A Nanobody Against a Bacterial 4-Fold Beta Flower Domain Protein

The target was a 4-fold beta flower domain-containing protein from bacteria, and the binder was a nanobody, a single antibody domain that meets its target mainly through three loops, CDR1 to CDR3. Residues are numbered sequentially along each chain as shown.

Target sequence: METTLYDHKGNPVCYLENDGIFYLFDGKQAGYIEENIVYAFTGHHLGWFEEGWIRDHKGRRVFYTSSATGSGPVTPTRHAKPLKASKRGPIKKEIRHRPRVKPVKSSSWSALSGEMFFYQ

Starting nanobody sequence: QVQLQESGGGLVQAGGSLRLSCAASGSLSSDSVMGWYRQAPGKLRELVAAILSSGSTNYADSVKGRFTISRDNAKNTVYLQMNSLKAEDTAVYYCNARDYLPTYLVIYWGQGTQVTVSS

Predicted complex (target, then binder):
């Protein structure tokens, strides 16, 4: 089962597979999840995936999914997904940094959007 | 195998400027991501700026408006123009490249260059 992640304009950015990897639609591996914690392949902690949302270090919304729940503004209309290219090969994960303390959830959208969220 | 070589670090007074360069010893793919990270003593390495081969950029909040990342794909070189330097910018600056090859991703790190900002 896969989960598509949409930005604040409803554009599909990436999808999460059962292997815990976030894939861009061109097949590049962007990042990964460990439990509900989102990481870059450099080991940097990026945020959290909870209740159908990815949130940044300030608790602001980065991406939503079709299962997004909770109070706040209505999610944007989702745009059509592109076709998925062949997945690129495996990536060595660097040693993970300690996760930051989880902030209070914000109703605001993050200034980070799109694939650049993964290149922190 | 690609090696990254930083240059341009040094001692500078607060308010001053430095330009860092990082040259890769070989060609990177058209999908590569290059960037600068920094690490002060006792702290985790943190992003300063990243740039895609397309020219799209991302900056840490602490450096927005003061630092500019740029890239010369023909020279396989990334630059960091650092203006309005503050004592808090003192760190070892590391070049990074994420090279997306068809079958795998390779991550390269430079050895680092010291930047020291004095008052």
């Amino acid at each position: 089962m896969e989960t598509t992640l949409y930005d604040h304009k409803g554009n599909p950015v990436c999808y999460l597979e059962n292997d815990g990897i976030f894939y861009l639609f061109d097949g590049k591996q962007a990042g990964y999840i460990e439990e509900n914690i989102v990481y870059a392949f450099t080991g940097h902690h990026l945020g959290w995936f909870e209740e159908g949302w990815i949130r940044d270090h300030k608790g602001r919304r980065v991406f939503y999914t079709s299962s997004a729940t909770g109070s706040g503004p209505v999610t944007p209309t989702r745009h059509a997904k592109p076709l998925k290219a062949s997945k690129r090969g495996p990536i060595k994960k660097e040693i993970r940094h300690r996760p930051r303390v989880k902030p209070v959830k914000s109703s605001s959208w993050s200034a980070l959007s799109g694939e650049m969220f993964f290149y922190q | 195998q690609v090696q990254l070589q930083e240059s341009g670090g040094g001692l500078v007074q607060a308010g001053g400027s430095l330009r860092l360069s990082c040259a890769a010893s070989g060609s990177l793919s058209s999908d590569s991501v290059m960037g600068w990270y920094r690490q002060a003593p006792g702290k985790l390495r943190e992003l300063v700026a990243a740039i895609l081969s397309s020219g799209s950029t991302n900056y840490a909040d602490s450096v927005k408006g003061r630092f500019t990342i740029s890239r010369d794909n023909a020279k396989n070189t990334v630059y960091l123009q650092m203006n309005s330097l503050k004592a808090e910018d003192t760190a070892v600056y590391y070049c990074n490249a994420r090279d997306y090859l068809p079958t795998y991703l390779v991550i390269y790190w430079g050895q680092g260059t010291q930047v020291t900002v004095s008052s």

The site on the target had two characters. One part was a greasy and aromatic surface near the end of the chain, where Met116 and Tyr119 lay in a helix with Leu112 and Gln120 in the loops beside it. The other was a set of loops rich in positive charge, including Lys28, Lys87, Arg88 and Lys92, with Phe41, Thr42, Ile91 and Glu94 close by.

In the starting nanobody, CDR1 and CDR2 covered the helix through Val33, Leu52 and Asn58, while Asp31 formed a salt bridge with target Arg88. CDR3 reached the loops: Tyr100 lay against Lys28, Leu105 against Ile91, and Ile107 against Phe41, Thr42 and Glu94. Framework residues, among them Tyr37, Leu44 and Trp109, completed the contact.

Both the structures and the outcomes described here were computed, by scoring predicted complexes at their interface; none was measured. Each variant was compared with the parent sequence, meaning the best design up to that point.

1. The p.Arg98Val mutation was in CDR3. The variant showed poorer predicted binding, and the starting nanobody remained the parent sequence. Arg98 had rested its long side chain against target Tyr119. The position of Val98 was not predicted with confidence. Valine is much shorter and carries no charge, so it probably could not replace that contact.

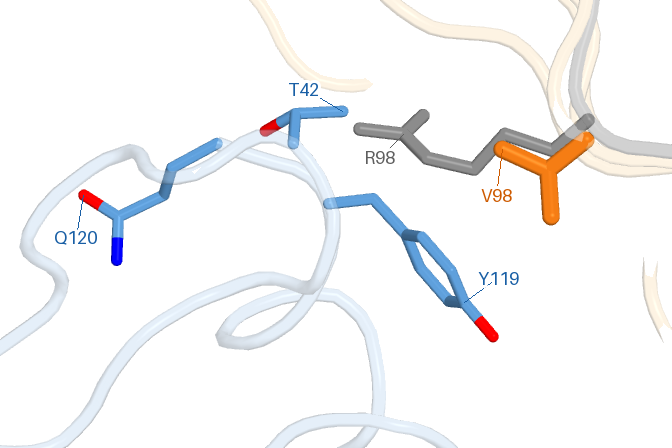
Close-up of p.Arg98Val with target residues Thr42, Tyr119 and Gln120; the old side chain is gray, the new one orange and the target's residues blue. Each close-up shows one of several predicted models, with close polar atoms joined by dashes; the text goes by what most predictions agree on, which may be fewer bonds.

2. The p.Thr57His mutation lay at the edge of CDR2. Versus the parent sequence, the variant was predicted to be an equally good binder, and it was not carried forward. Both Thr57 and His57 made only marginal contact with target Met116, which probably explains the small effect. Elsewhere, Tyr37 and Arg98 gained hydrogen bonds to the backbone of Tyr119, while Tyr37 and Arg45 lost contacts with His44 and Leu52 lost its contact with Tyr119.

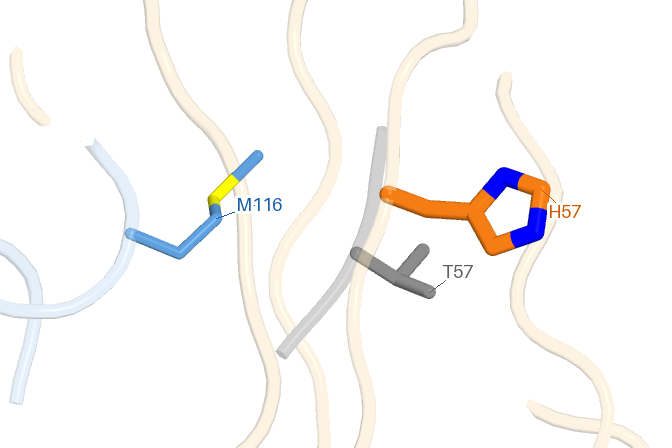
Close-up of p.Thr57His with target residue Met116.

3. The p.Val33Glu mutation was in CDR1. The complex formed by the target and this variant was predicted to be looser than with the parent sequence, which was kept. Val33 had offered a small greasy surface to the ring of target Tyr119. The model left the placement of Glu33 uncertain. A negative charge is costly to bury against an aromatic ring, a likely reason for the loss.

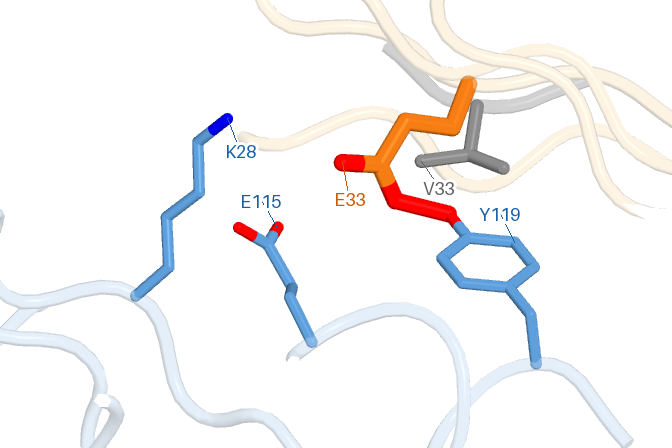
Close-up of p.Val33Glu with target residues Lys28, Glu115 and Tyr119.

4. The p.Ser56Tyr mutation was in CDR2. Predicted binding to the target was lower, and the parent sequence stayed in place. Ser56 had only grazed target Met116, so little contact was at stake. Tyr56 had no reliably predicted position. A large ring in place of a very small side chain may simply have been hard to fit beside the helix.

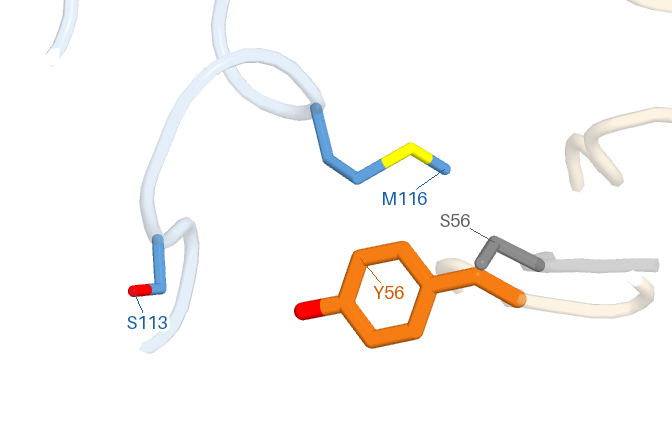
Close-up of p.Ser56Tyr with target residues Ser113 and Met116.

5. Three mutations came together: p.Asp31Tyr in CDR1, and p.Leu101Val and p.Ile107Thr in CDR3. The interface score for this variant was predicted to be far worse than that of the parent sequence, which was retained. Asp31 had paired with Arg88 and touched Lys28; Leu101 had made slight contact with Arg88; Ile107 had packed against Phe41, Thr42 and Glu94. None of the three replacements was placed with confidence. Losing a negative charge and a greasy side chain could both have contributed, but their shares cannot be separated.

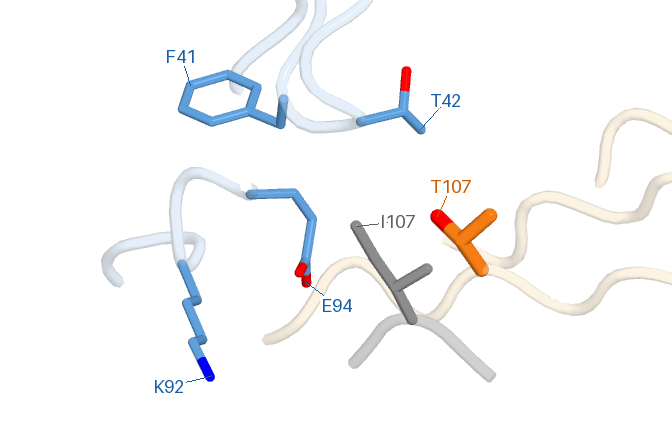
Close-up of p.Ile107Thr with target residues Phe41, Thr42, Lys92 and Glu94.

6. The p.Tyr100Arg mutation was in CDR3. The variant showed poorer predicted binding and was set aside. Tyr100 had lain against target Lys28, and its side chain had hydrogen-bonded to the backbone of Gln29. No dependable position was predicted for Arg100. Arginine put a positive charge where the target already had Lys28, so repulsion is a plausible cause.

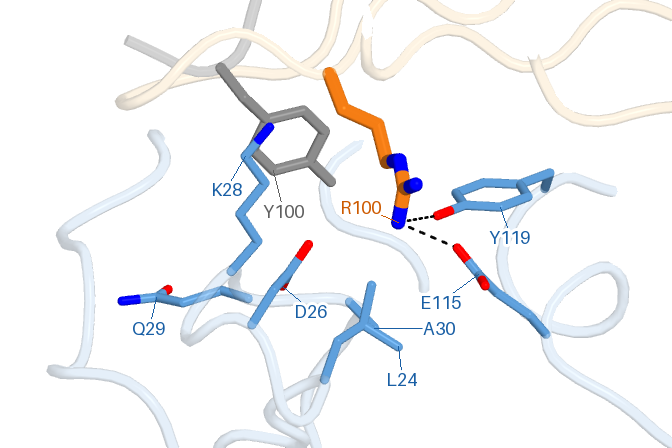
Close-up of p.Tyr100Arg with target residues Leu24, Asp26, Lys28, Gln29, Ala30, Glu115 and Tyr119.

7. This variant combined p.Asp31Asn in CDR1, p.Leu52Ile in CDR2 and p.Ile107Val in CDR3. Versus the parent sequence, it was predicted to be the weaker binder, and the parent was unchanged. Asp31 had held the salt bridge with Arg88, Leu52 had packed on Glu115, Met116 and Tyr119, and Ile107 had filled the area around Phe41 and Thr42. The new side chains were all uncertain in position. Asparagine has no charge with which to pair with Arg88, which may have mattered, although the variant cannot show which mutation did the harm.

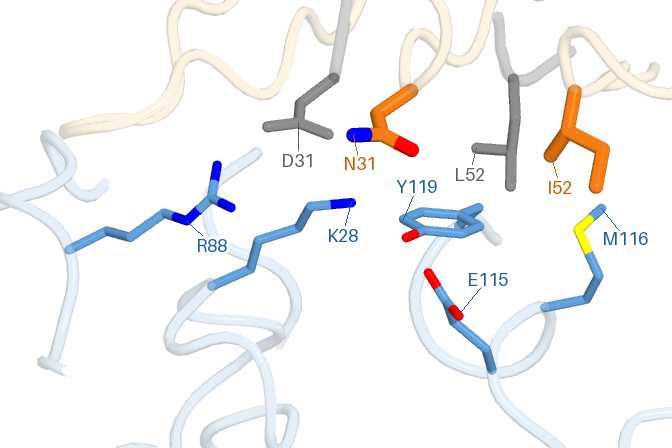
Close-up of p.Leu52Ile and p.Asp31Asn with target residues Lys28, Arg88, Glu115, Met116 and Tyr119.

8. The p.Leu105Lys mutation was in CDR3. The complex of the target with this variant was predicted to be looser than with the parent sequence, which was kept. Leu105 had packed against target Ile91, a greasy pairing. The location of Lys105 could not be called with confidence. Lysine brought a positive charge to a stretch of target that already included Arg88 and Lys92, a likely disadvantage.

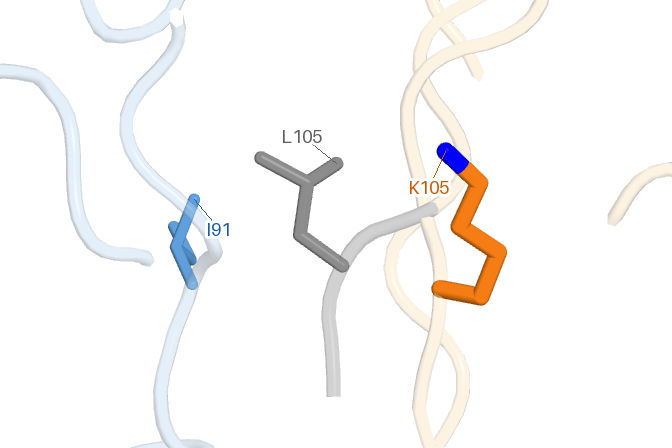
Close-up of p.Leu105Lys, with the variant laid onto the earlier design's pose, and target residue Ile91.

9. The p.Tyr100Trp mutation returned to the middle of CDR3. Predicted binding to the target was higher, and this variant became the new parent sequence. Trp100 kept the contact with Lys28 and the side-chain hydrogen bond to the backbone of Gln29. It also reached Arg88 and Tyr119, and its own backbone hydrogen-bonded to Arg88. Elsewhere, Arg98 gained contact with Thr42. The larger aromatic surface of tryptophan probably suited a spot bordered by long, positively charged side chains and a tyrosine.

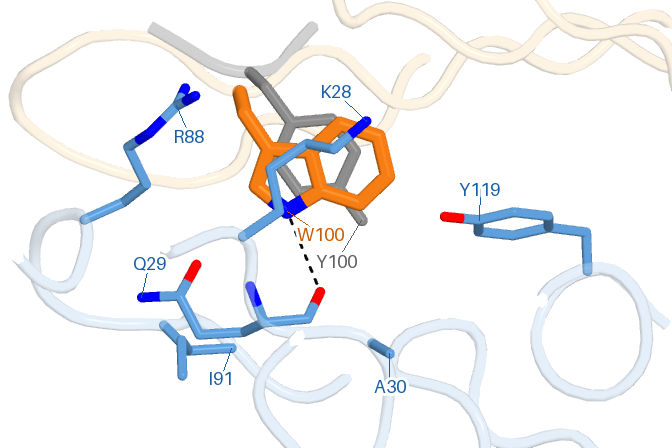
Close-up of p.Tyr100Trp with target residues Lys28, Gln29, Ala30, Arg88, Ile91 and Tyr119.

10. Three CDR2 mutations were added to the Trp100 parent: p.Leu52Ile, p.Ser56Gly and p.Asn58Ile. The interface score for this variant was predicted to be better than that of the parent sequence, and all three were carried forward. Ile52 kept its predecessor's contacts with Met116 and Tyr119, and Gly56, like Ser56, only skimmed Met116. Ile58 held Met116 and added Leu112. Asp31 gained a salt bridge with Lys28, and Tyr37 and Arg98 gained hydrogen bonds to the backbone of Tyr119. Exchanging polar asparagine for greasy isoleucine beside Leu112 and Met116 may have helped, but the three effects were not isolated.

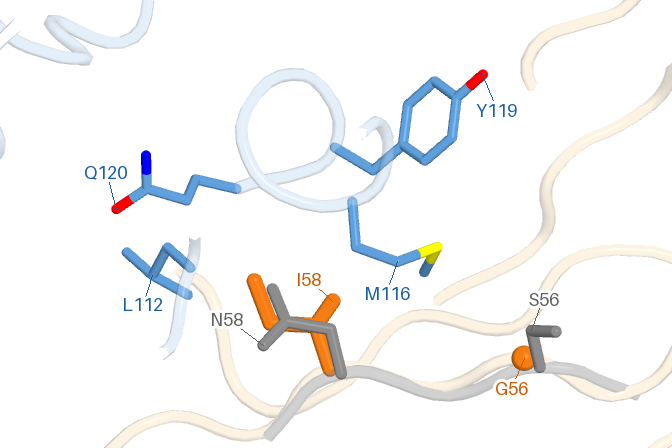
Close-up of p.Asn58Ile and p.Ser56Gly with target residues Leu112, Met116, Tyr119 and Gln120.

11. The next variant joined p.Asp31Trp in CDR1, p.Thr57Phe at the edge of CDR2 and p.Tyr104His in CDR3. It showed far poorer predicted binding, and the parent sequence stood. Asp31 had formed salt bridges with Lys28 and Arg88, despite lying near the like-charged Asp26. Trp31 still touched both basic residues but could not pair with their charges, a probable part of the loss. Phe57 made no steady contact, and His104 moved from the fringe of Gly89 and Pro90 to that of Ile91 and Lys92. The whole binding pose shifted, costing Tyr37 its contacts with His44 and Gln120, so no single mutation can be blamed.

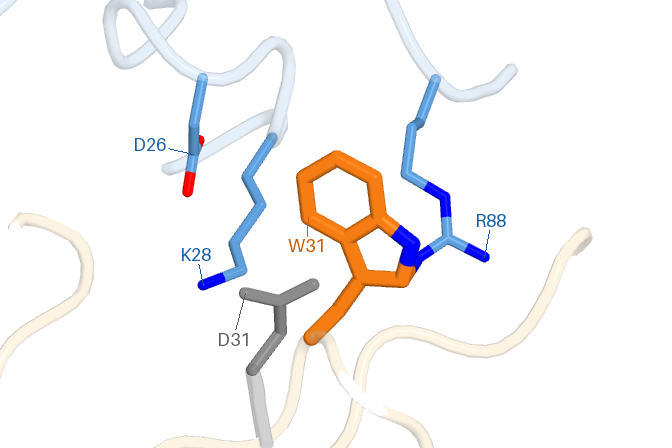
Close-up of p.Asp31Trp with target residues Asp26, Lys28 and Arg88.

12. The p.Leu105Thr mutation was in CDR3. Versus the parent sequence, the variant was predicted to be the stronger binder, and it became the new parent. Leu105 had packed on Phe41 and Ile91. Thr105 gave up Phe41 but kept Ile91, and it added a side-chain hydrogen bond to the backbone of Gly89 and a backbone-to-backbone bond with Pro90. Leu101 also gained a backbone bond with Gly89, while Asp31 lost its salt bridge with Lys28. Threonine is small, uncharged and able to hydrogen-bond, which probably suited this exposed stretch of backbone.

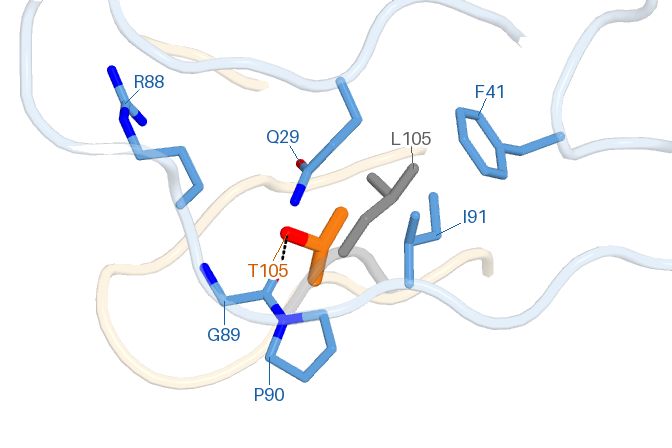
Close-up of p.Leu105Thr with target residues Gln29, Phe41, Arg88, Gly89, Pro90 and Ile91.

13. Three mutations were combined: p.Ile58Arg in CDR2, and p.Pro102Val and p.Tyr104Trp in CDR3. The complex of the target with this variant was predicted to be much looser than with the parent sequence, which was kept. Arg58 retained Leu112 and Met116 and even gained packing and a hydrogen bond with Gln120. Val102 preserved the backbone bond with Gly89, and Trp104 touched Gly89 and Pro90 as lightly as Tyr104 had. Arg98 lost its packing on Thr42 and its hydrogen bond to the backbone of Tyr119, and Ile107 lost Thr42. Placing a charge among greasy residues may have been costly, but the contacts do not settle which mutation was responsible.

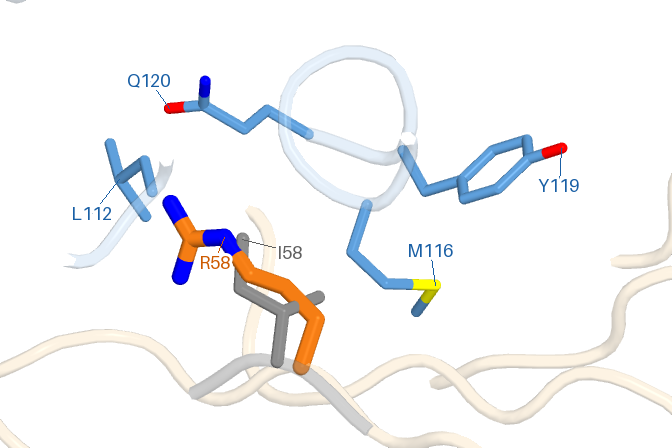
Close-up of p.Ile58Arg with target residues Leu112, Met116, Tyr119 and Gln120.

14. The p.Ile58Leu mutation tested a close relative at the same CDR2 position. Predicted binding to the target was steady, and the parent sequence was retained. Ile58 had packed on Leu112 and Met116; Leu58 kept Met116 and exchanged Leu112 for Tyr119 and Gln120. Trp109 also gained contact with His44. The two side chains are equally greasy and similar in size, which probably explains the even result.

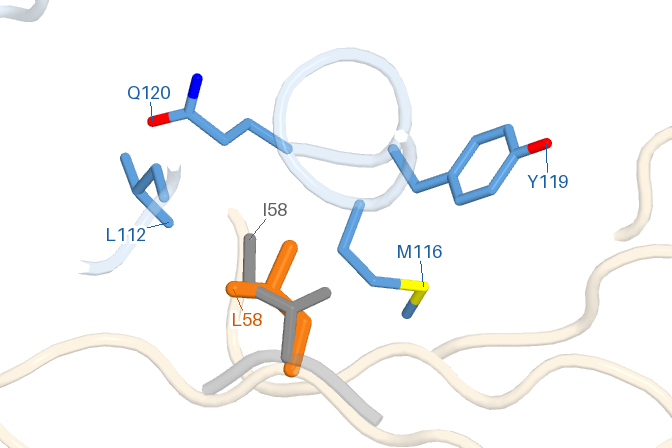
Close-up of p.Ile58Leu with target residues Leu112, Met116, Tyr119 and Gln120.

15. The p.Tyr104Val mutation was in CDR3. The interface score for this variant was predicted to be about equal to that of the parent sequence, and the mutation was not adopted. Tyr104 had only brushed target Gly89 and Pro90, and Val104 did the same. With so little contact on either side of the change, a small effect was to be expected.

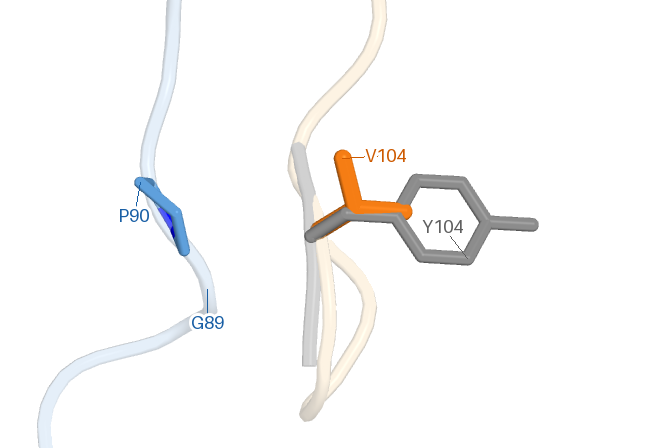
Close-up of p.Tyr104Val with target residues Gly89 and Pro90.

16. The p.Val33Ile mutation was in CDR1. The variant showed poorer predicted binding, and the parent sequence was kept. Both Val33 and Ile33 packed on target Tyr119, so the listed contacts do not explain the loss. The slightly larger side chain may have fitted less well, but that remains a guess.

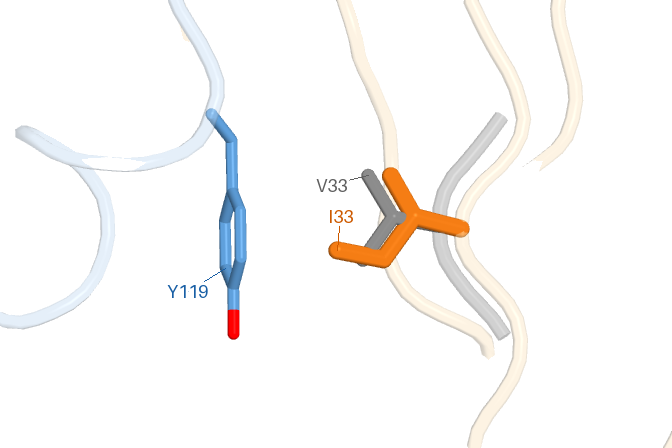
Close-up of p.Val33Ile with target residue Tyr119.

The best design was therefore the parent sequence left by the p.Leu105Thr variant. It carried p.Leu52Ile, p.Ser56Gly, p.Asn58Ile, p.Tyr100Trp and p.Leu105Thr, and was predicted to bind far better than the starting nanobody.

Final nanobody sequence: QVQLQESGGGLVQAGGSLRLSCAASGSLSSDSVMGWYRQAPGKLRELVAAIISSGGTIYADSVKGRFTISRDNAKNTVYLQMNSLKAEDTAVYYCNARDWLPTYTVIYWGQGTQVTVSS

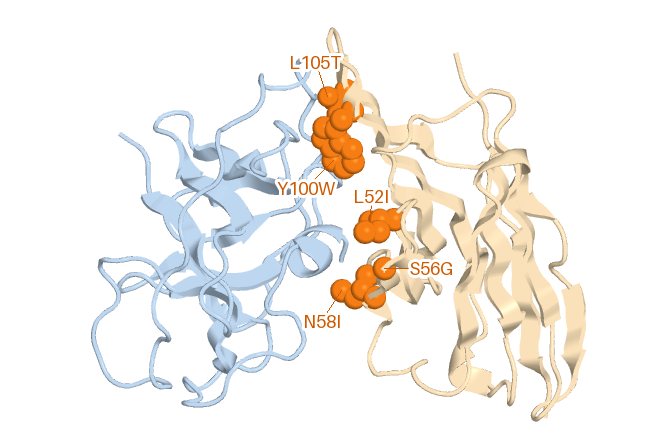
The whole final complex, with the target in pale blue, the binder in pale orange and the side chains that differ from the start as orange spheres.

Taken together, the predictions favored a binder that matched each part of this target with a different chemistry. Against the helix, binder position 33 favored valine: glutamate and even isoleucine scored worse. Position 58 accepted isoleucine or leucine equally well beside Met116, while arginine there appeared only in a much weaker combination. Isoleucine at position 52 belonged to one losing and one winning combination, so its own effect stays open. At position 56, tyrosine was unfavorable, whereas glycine was accepted within a winning set.

Against the basic loops, position 100 carried much of the interface. It favored a large aromatic side chain, tryptophan above tyrosine, and disfavored arginine beside Lys28. Position 105 favored small, uncharged threonine, which could touch Ile91 and hydrogen-bond to the backbone of Gly89; leucine was less favorable and lysine worse than leucine. Arginine at position 98 was worth keeping for its reach to Tyr119.

Aspartate at position 31 and isoleucine at position 107 also look worth keeping, the first for its charge pairing with Arg88 and the second for its packing around Phe41 and Thr42. That advice is more tentative, because their replacements were tried only in combinations. Positions 57 and 104 touched the target lightly, and the single changes there, to histidine and valine, made little difference. The main things to avoid were added positive charge near Lys28 and Arg88, and charge pressed against the greasy face of the helix.